A tryptophan in a surface loop, just ahead of the two catalytic cysteines, is the landmark of this site on thioredoxin. The binder is a helical miniprotein of 66 residues. Every structure and binding outcome here is computed, and none has been measured.

Target sequence: MGVHNIATAADFKSALADNQVVVLDAFAVWCGPCKAIAPKVAQLSNDYPAAHFIKIDVDELPEVSQELGIRAMPTFIIFKGEQKIAEVVGANPAALESAIKSAVEGVEPKA

Starting binder: GEEEREELKENQKKFMKWFVRVHKEIPSWEEVENVVVPNASPEELELYREVFEEMKKELEEFMKNQ

Co-folded model of the target and the binder:
Amino acid sequence: MGVHNIATAADFKSALADNQVVVLDAFAVWCGPCKAIAPKVAQLSNDYPAAHFIKIDVDELPEVSQELGIRAMPTFIIFKGEQKIAEVVGANPAALESAIKSAVEGVEPKA
Amino acid sequence: GEEEREELKENQKKFMKWFVRVHKEIPSWEEVENVVVPNASPEELELYREVFEEMKKELEEFMKNQ
């Protein structure tokens, strides 16, 4: 539970390898919409324990941001089995929750 | 207010600089609008569009000198 900050590319790769469903929040500290949706993302991390929630600061991890094709913030990417399966661009709480709900269907909570 | 507008202009510049650093290209106006000012009034959008055009010229010059 909770939204885990990822500070290195290695930790990003480990998060994908260690968790069946990963929800990534690509944000910037200067991004107003990112700040506005953050409480909802934290709530979703508690509501959907089968998913592992991470966040990356696009200024701290520019290479990961480029690799993932981040062109706007916030951008949410959902990985299942290390594969990108969904993307939600912008601060759209309903679309984000719908994508998470679909991704965790049938997945056992991690604990 | 004027303080909020100045913050939004600074954030717009930060986004555009970040975008050039990461992607080596200038973001489109639509990309900037969606990140910085998704709910701006028509008058606010005109102001931010002017900032976009000014910043685009600066970034184009910066990229040529690289």

The binder's first helix runs past that tryptophan, target W30, and along a surface that includes V58, D59, P62, Q66, I70 and M73. The binder's following loop and second helix approach target R71 and A72.

## Step 1: K14W and F15M

Binder K14 and F15, neighbours on the first helix, both rest against target W30, and F15 also reaches target M73. With K14W and F15M together, predicted binding is greatly reduced. Both new residues meet W30, but the M73 contact disappears. That loss may matter, though the two effects cannot be separated.

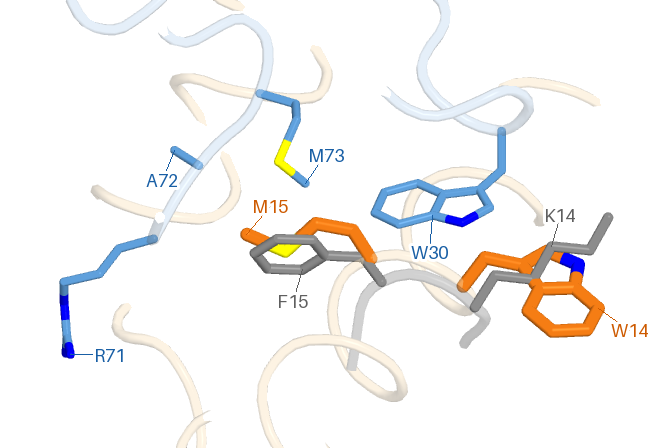
K14W and F15M, with old side chains in gray, new ones in orange, and target W30, R71, A72 and M73 in blue. In every panel, a dashed line is a polar contact in that particular model; some don't hold up in repeat predictions, and the text doesn't count them.

## Step 2: E31Q

On the binder's second helix, E31 forms a salt bridge with target R71. E31Q underperforms the starting design in silico. Glutamine only grazes the arginine, probably because it keeps glutamate's shape without its attracting charge.

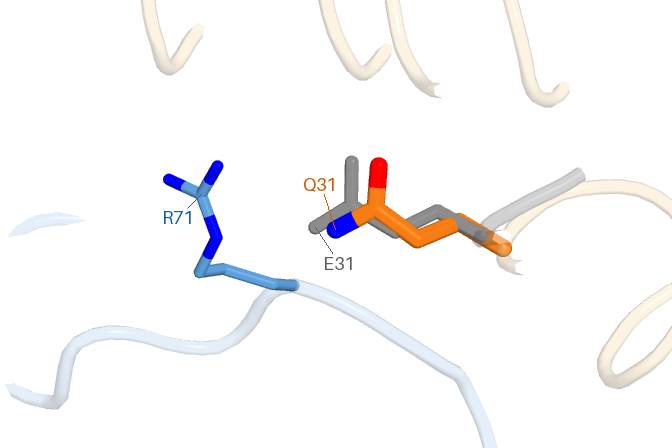
E31Q beside target R71.

## Step 3: F19K

F19K replaces a first-helix ring that lies against target R71. The substitution is computed to be strongly unfavorable, and the binder cannot be placed reliably. A likely reason is that lysine removes a flat packing surface and brings two positive charges together.

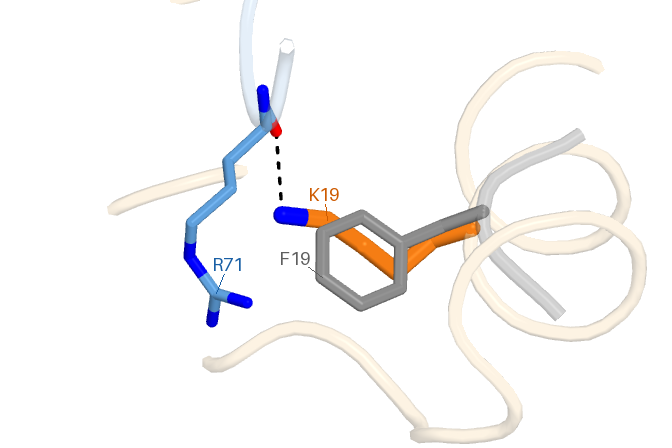
F19K beside target R71.

## Step 4: F15Y and E25W

F15Y adds a hydroxyl to the ring touching target W30 and M73, while E25W replaces a loop glutamate paired with target R71. The modelled interaction gets much weaker, with no dependable binding arrangement. Crowding by the hydroxyl or loss of the salt bridge could be responsible.

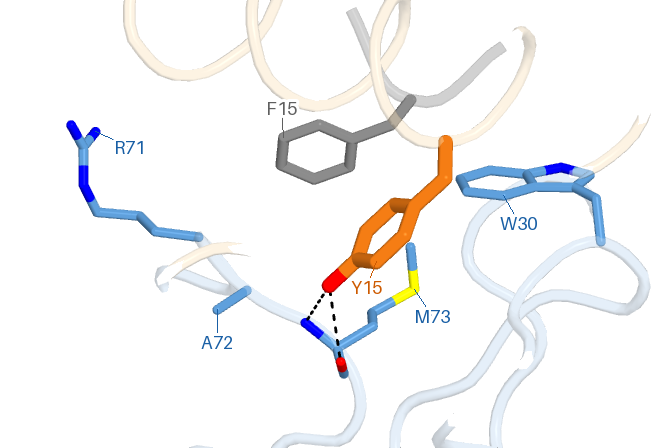
F15Y among target W30, R71, A72 and M73.

## Step 5: F19D and E31W

F19D and E31W alter two partners of target R71, the binder's ring at 19 and its salt bridge at 31. Predicted binding falls sharply, so the starting sequence remains the best design so far. The complex is too uncertain for its contacts to reveal which substitution is at fault.

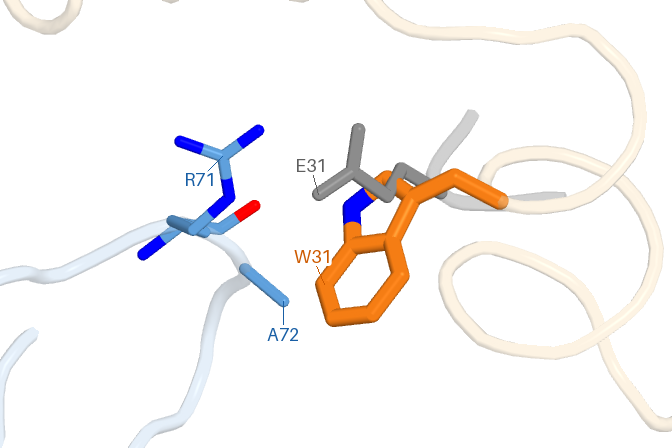
E31W near target R71 and A72, with the variant laid onto the earlier design's pose.

## Step 6: E31W and L47I

E31W again replaces the glutamate paired with target R71, this time alongside L47I, at a third-helix position with no consistent target contact. The pair outperforms the starting design in silico, and both substitutions are carried forward.

Binder W31 lies against target R71 and A72 and hydrogen-bonds to the R71 backbone. Binder W18 also gains contact with R71, while binder V35 leaves A72. The broad indole plausibly more than repays the lost salt bridge, although I47, still without a steady contact, could contribute indirectly. In hindsight, F19D is the likelier cause of the drop in step 5.

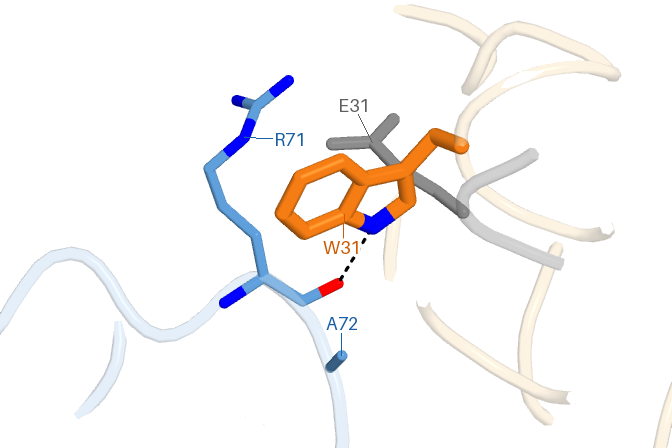
E31W beside target R71 and A72.

## Step 7: N11G

Binder N11 touches target W30 and hydrogen-bonds to its backbone. N11G reduces predicted binding relative to the best design so far. Glycine hardly reaches W30, and binder W18 loses its hydrogen bond to the target V58 backbone, though binder V35 picks up target V89. Asparagine seems to secure this part of the helix, which flexible glycine may also loosen.

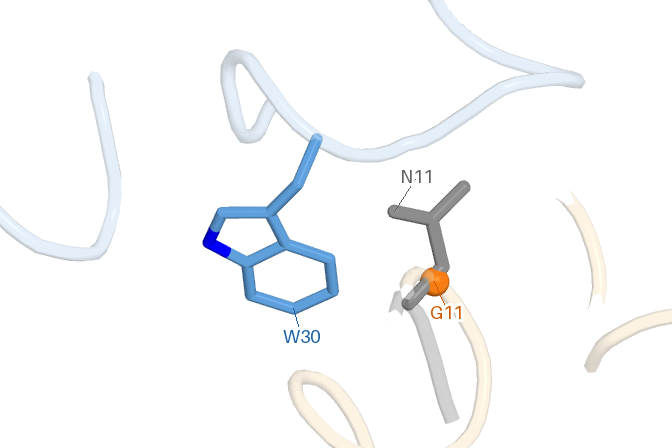
N11G beside target W30.

## Step 8: K14Y

K14Y puts a ring where the binder's lysine leans on target W30. The modelled interaction gets weaker. Tyrosine keeps that contact and binder V35 gains target V89, but binder N11 loses its packing with W30, and binder W18 its bond to target V58. The bulky ring may nudge the helix out of position.

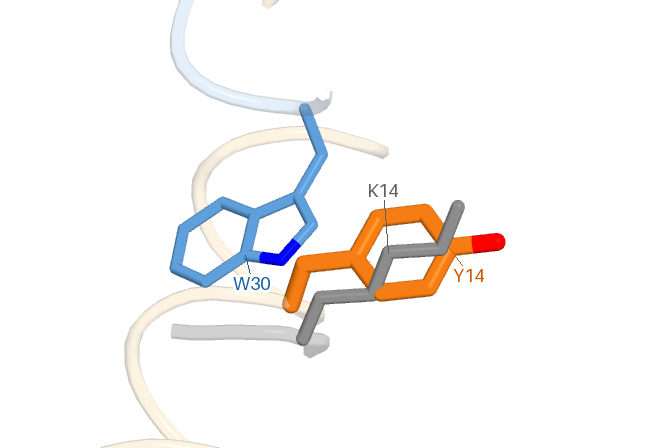
K14Y beside target W30.

## Step 9: K14R

K14R exchanges the same lysine against target W30 for another long, positive side chain. Predicted binding is improved, and R14 joins the best design so far. Arginine still touches W30, while binder W18 no longer does, so the contacts alone do not explain the gain. One possibility is that the flat, charged end of arginine suits the indole face better.

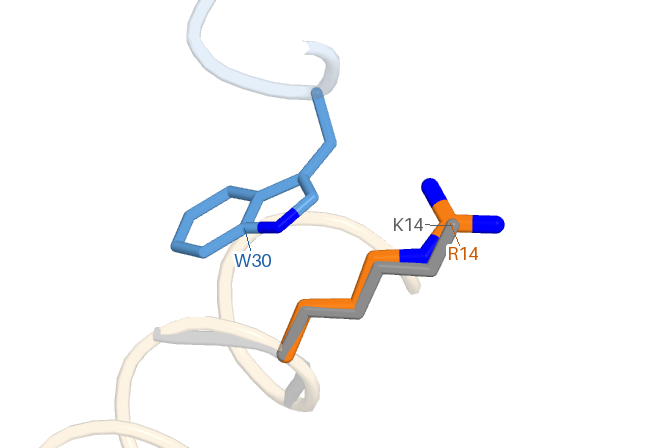
K14R beside target W30.

## Step 10: W18L

Binder W18 sits among target V58, I70, R71 and M73 and hydrogen-bonds to the V58 backbone. W18L underperforms by a wide margin in silico, leaving the binder's placement uncertain. Leucine is hydrophobic, but probably too small to span this surface, and its side chain cannot form a hydrogen bond.

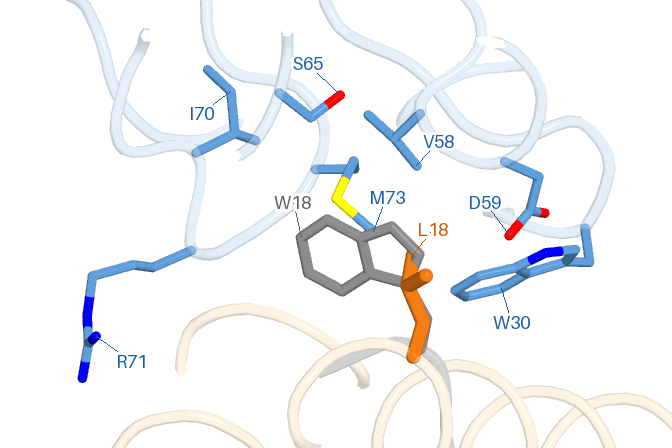
W18L laid onto the earlier design's pose, near target V58, I70, R71 and M73.

## Step 11: W18E

W18E puts an acid in place of the same ring next to target V58, I70, R71 and M73. This is computed to be highly unfavorable, and no convincing complex emerges. Burying a charge among mostly nonpolar groups, close to the acidic target D59, is likely to be costly.

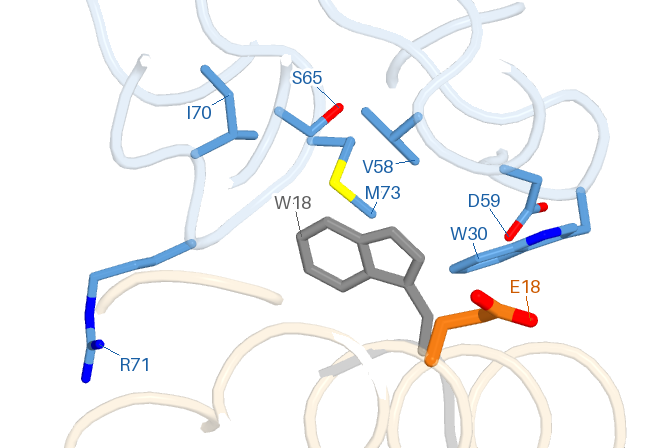
W18E laid onto the earlier design's pose, near target V58, D59, I70 and M73.

## Step 12: F19Y

F19Y adds a hydroxyl to the binder ring resting on target R71. Predicted binding is reduced. Tyrosine keeps the packing and even adds a hydrogen bond to R71, so the contacts do not account for the result. The new bond may fail to repay the cost of stripping water from the hydroxyl.

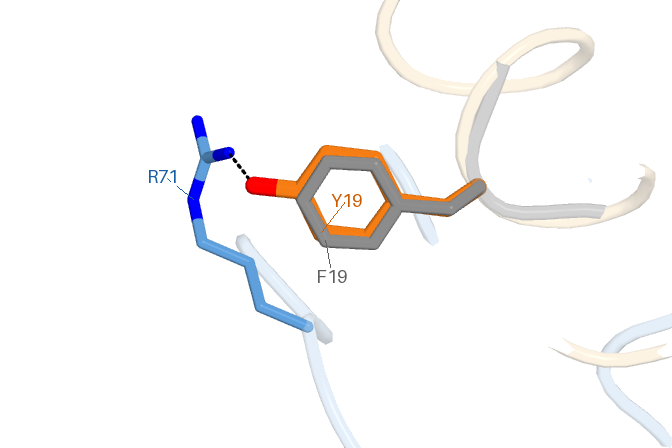
F19Y beside target R71.

## Step 13: R14V

R14V swaps the binder arginine on target W30 for a short, branched residue. The modelled interaction becomes far weaker, and the binder finds no well-defined position. Valine probably lacks the reach and charge to engage the indole, and it is also less suited to a helix.

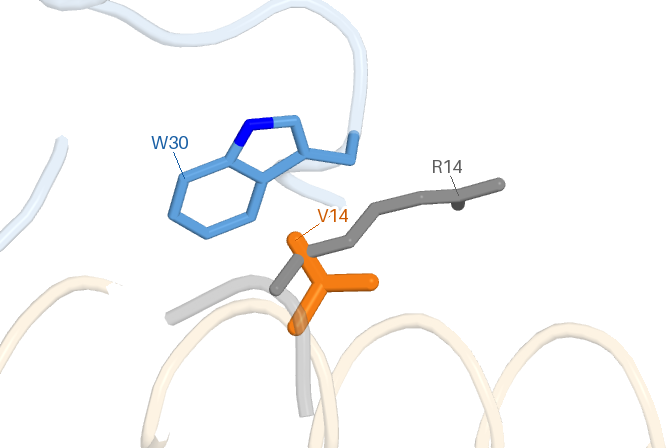
R14V beside target W30.

## Step 14: H23N

Near the end of the first helix, binder H23 hydrogen-bonds to the target I70 backbone and touches target R71. With H23N, predicted binding drops steeply. Asparagine loses the bond and only brushes R71. Binder F15 also leaves target M73, and binder W18 and V22 lose hydrogen bonds to target V58 and Q66, despite new contacts with target W30 and V89. Such scattered changes suggest that histidine helps seat the whole helix.

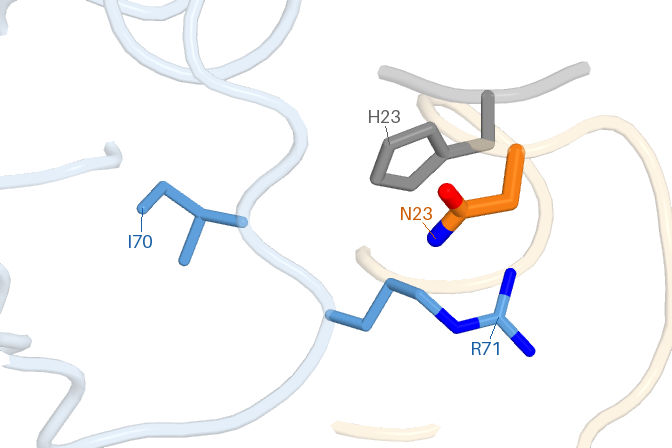
H23N beside target I70 and R71.

## Step 15: R14M and F19Q

R14M removes the charge against target W30, and F19Q removes the ring against target R71. Together they heavily underperform the best design so far in silico. No trustworthy arrangement is predicted. The result fits earlier losses at both positions, but cannot be assigned to either one.

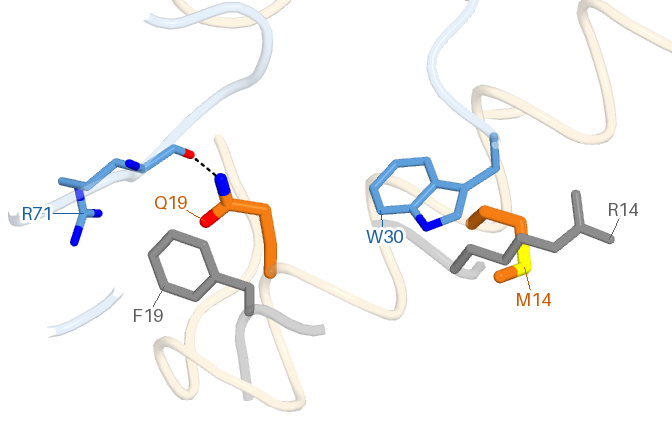
R14M and F19Q laid onto the earlier design's pose, near target W30 and R71.

## Step 16: W18Y

W18Y offers a smaller aromatic side chain where tryptophan touches target V58, I70, R71 and M73 and bonds to the V58 backbone. The modelled interaction gets stronger, and the substitution is kept.

Binder Y18 nestles against target V58, S65 and M73 and hydrogen-bonds to the I70 backbone instead. Binder V22 gains target S65 while losing its backbone bond to Q66, and binder H23 gains target G69. Given the leucine and glutamate results, this position appears to favor a ring that can donate a hydrogen bond, with tyrosine perhaps letting the helix settle closer.

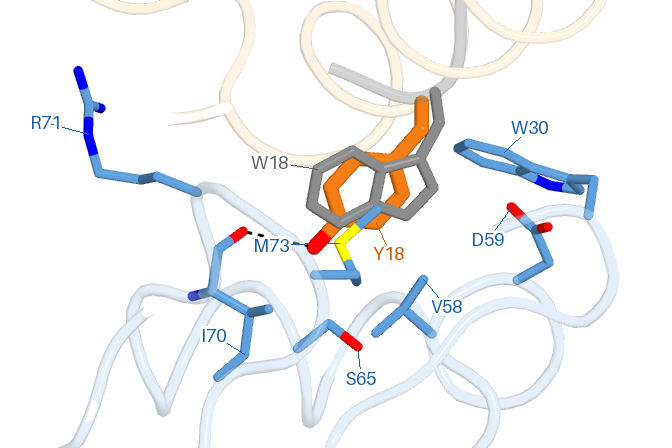
W18Y among target V58, S65, I70 and M73.

## What this target wants from a binder

The best design overall carries K14R, W18Y, E31W and L47I. It far outperforms the starting design in silico, and its interface is predicted with confidence.

Final binder: GEEEREELKENQKRFMKYFVRVHKEIPSWEWVENVVVPNASPEELEIYREVFEEMKKELEEFMKNQ

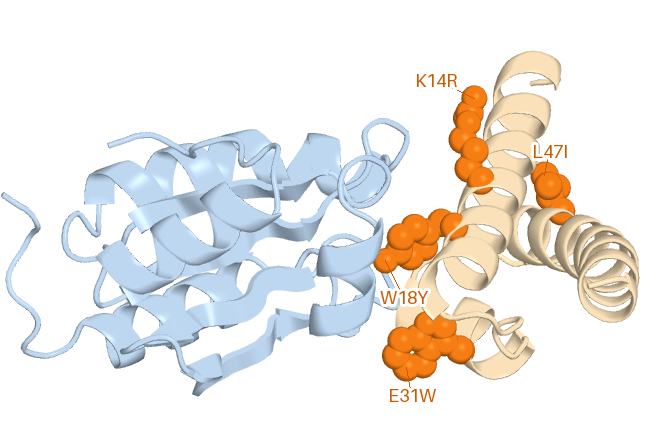
The final complex, with the target in pale blue, the binder in pale orange, and side chains that differ from the start as orange spheres.

The predictions favor an interface carried mainly by the binder's first helix. Around target W30, they prefer asparagine at binder position 11 and a long, positive side chain at 14, with arginine ahead of lysine. Binder F15 links W30 to target M73, though it is never substituted alone. Tyrosine at 18 and histidine at 23 combine ring packing with hydrogen bonds to the target I70 backbone.

Around target R71, the favored design has phenylalanine at binder position 19, glutamate at 25 and tryptophan at 31, with the evidence for the last two coming from paired substitutions. Binder R21 pairs with target D59, and binder V22 covers target P62, S65 and Q66, but neither is varied.

The predictions argue against glycine at 11, valine or tyrosine at 14, leucine or glutamate at 18, asparagine at 23 and glutamine at 31. They also disfavor added charge or polarity at 19, even when it brings an extra hydrogen bond.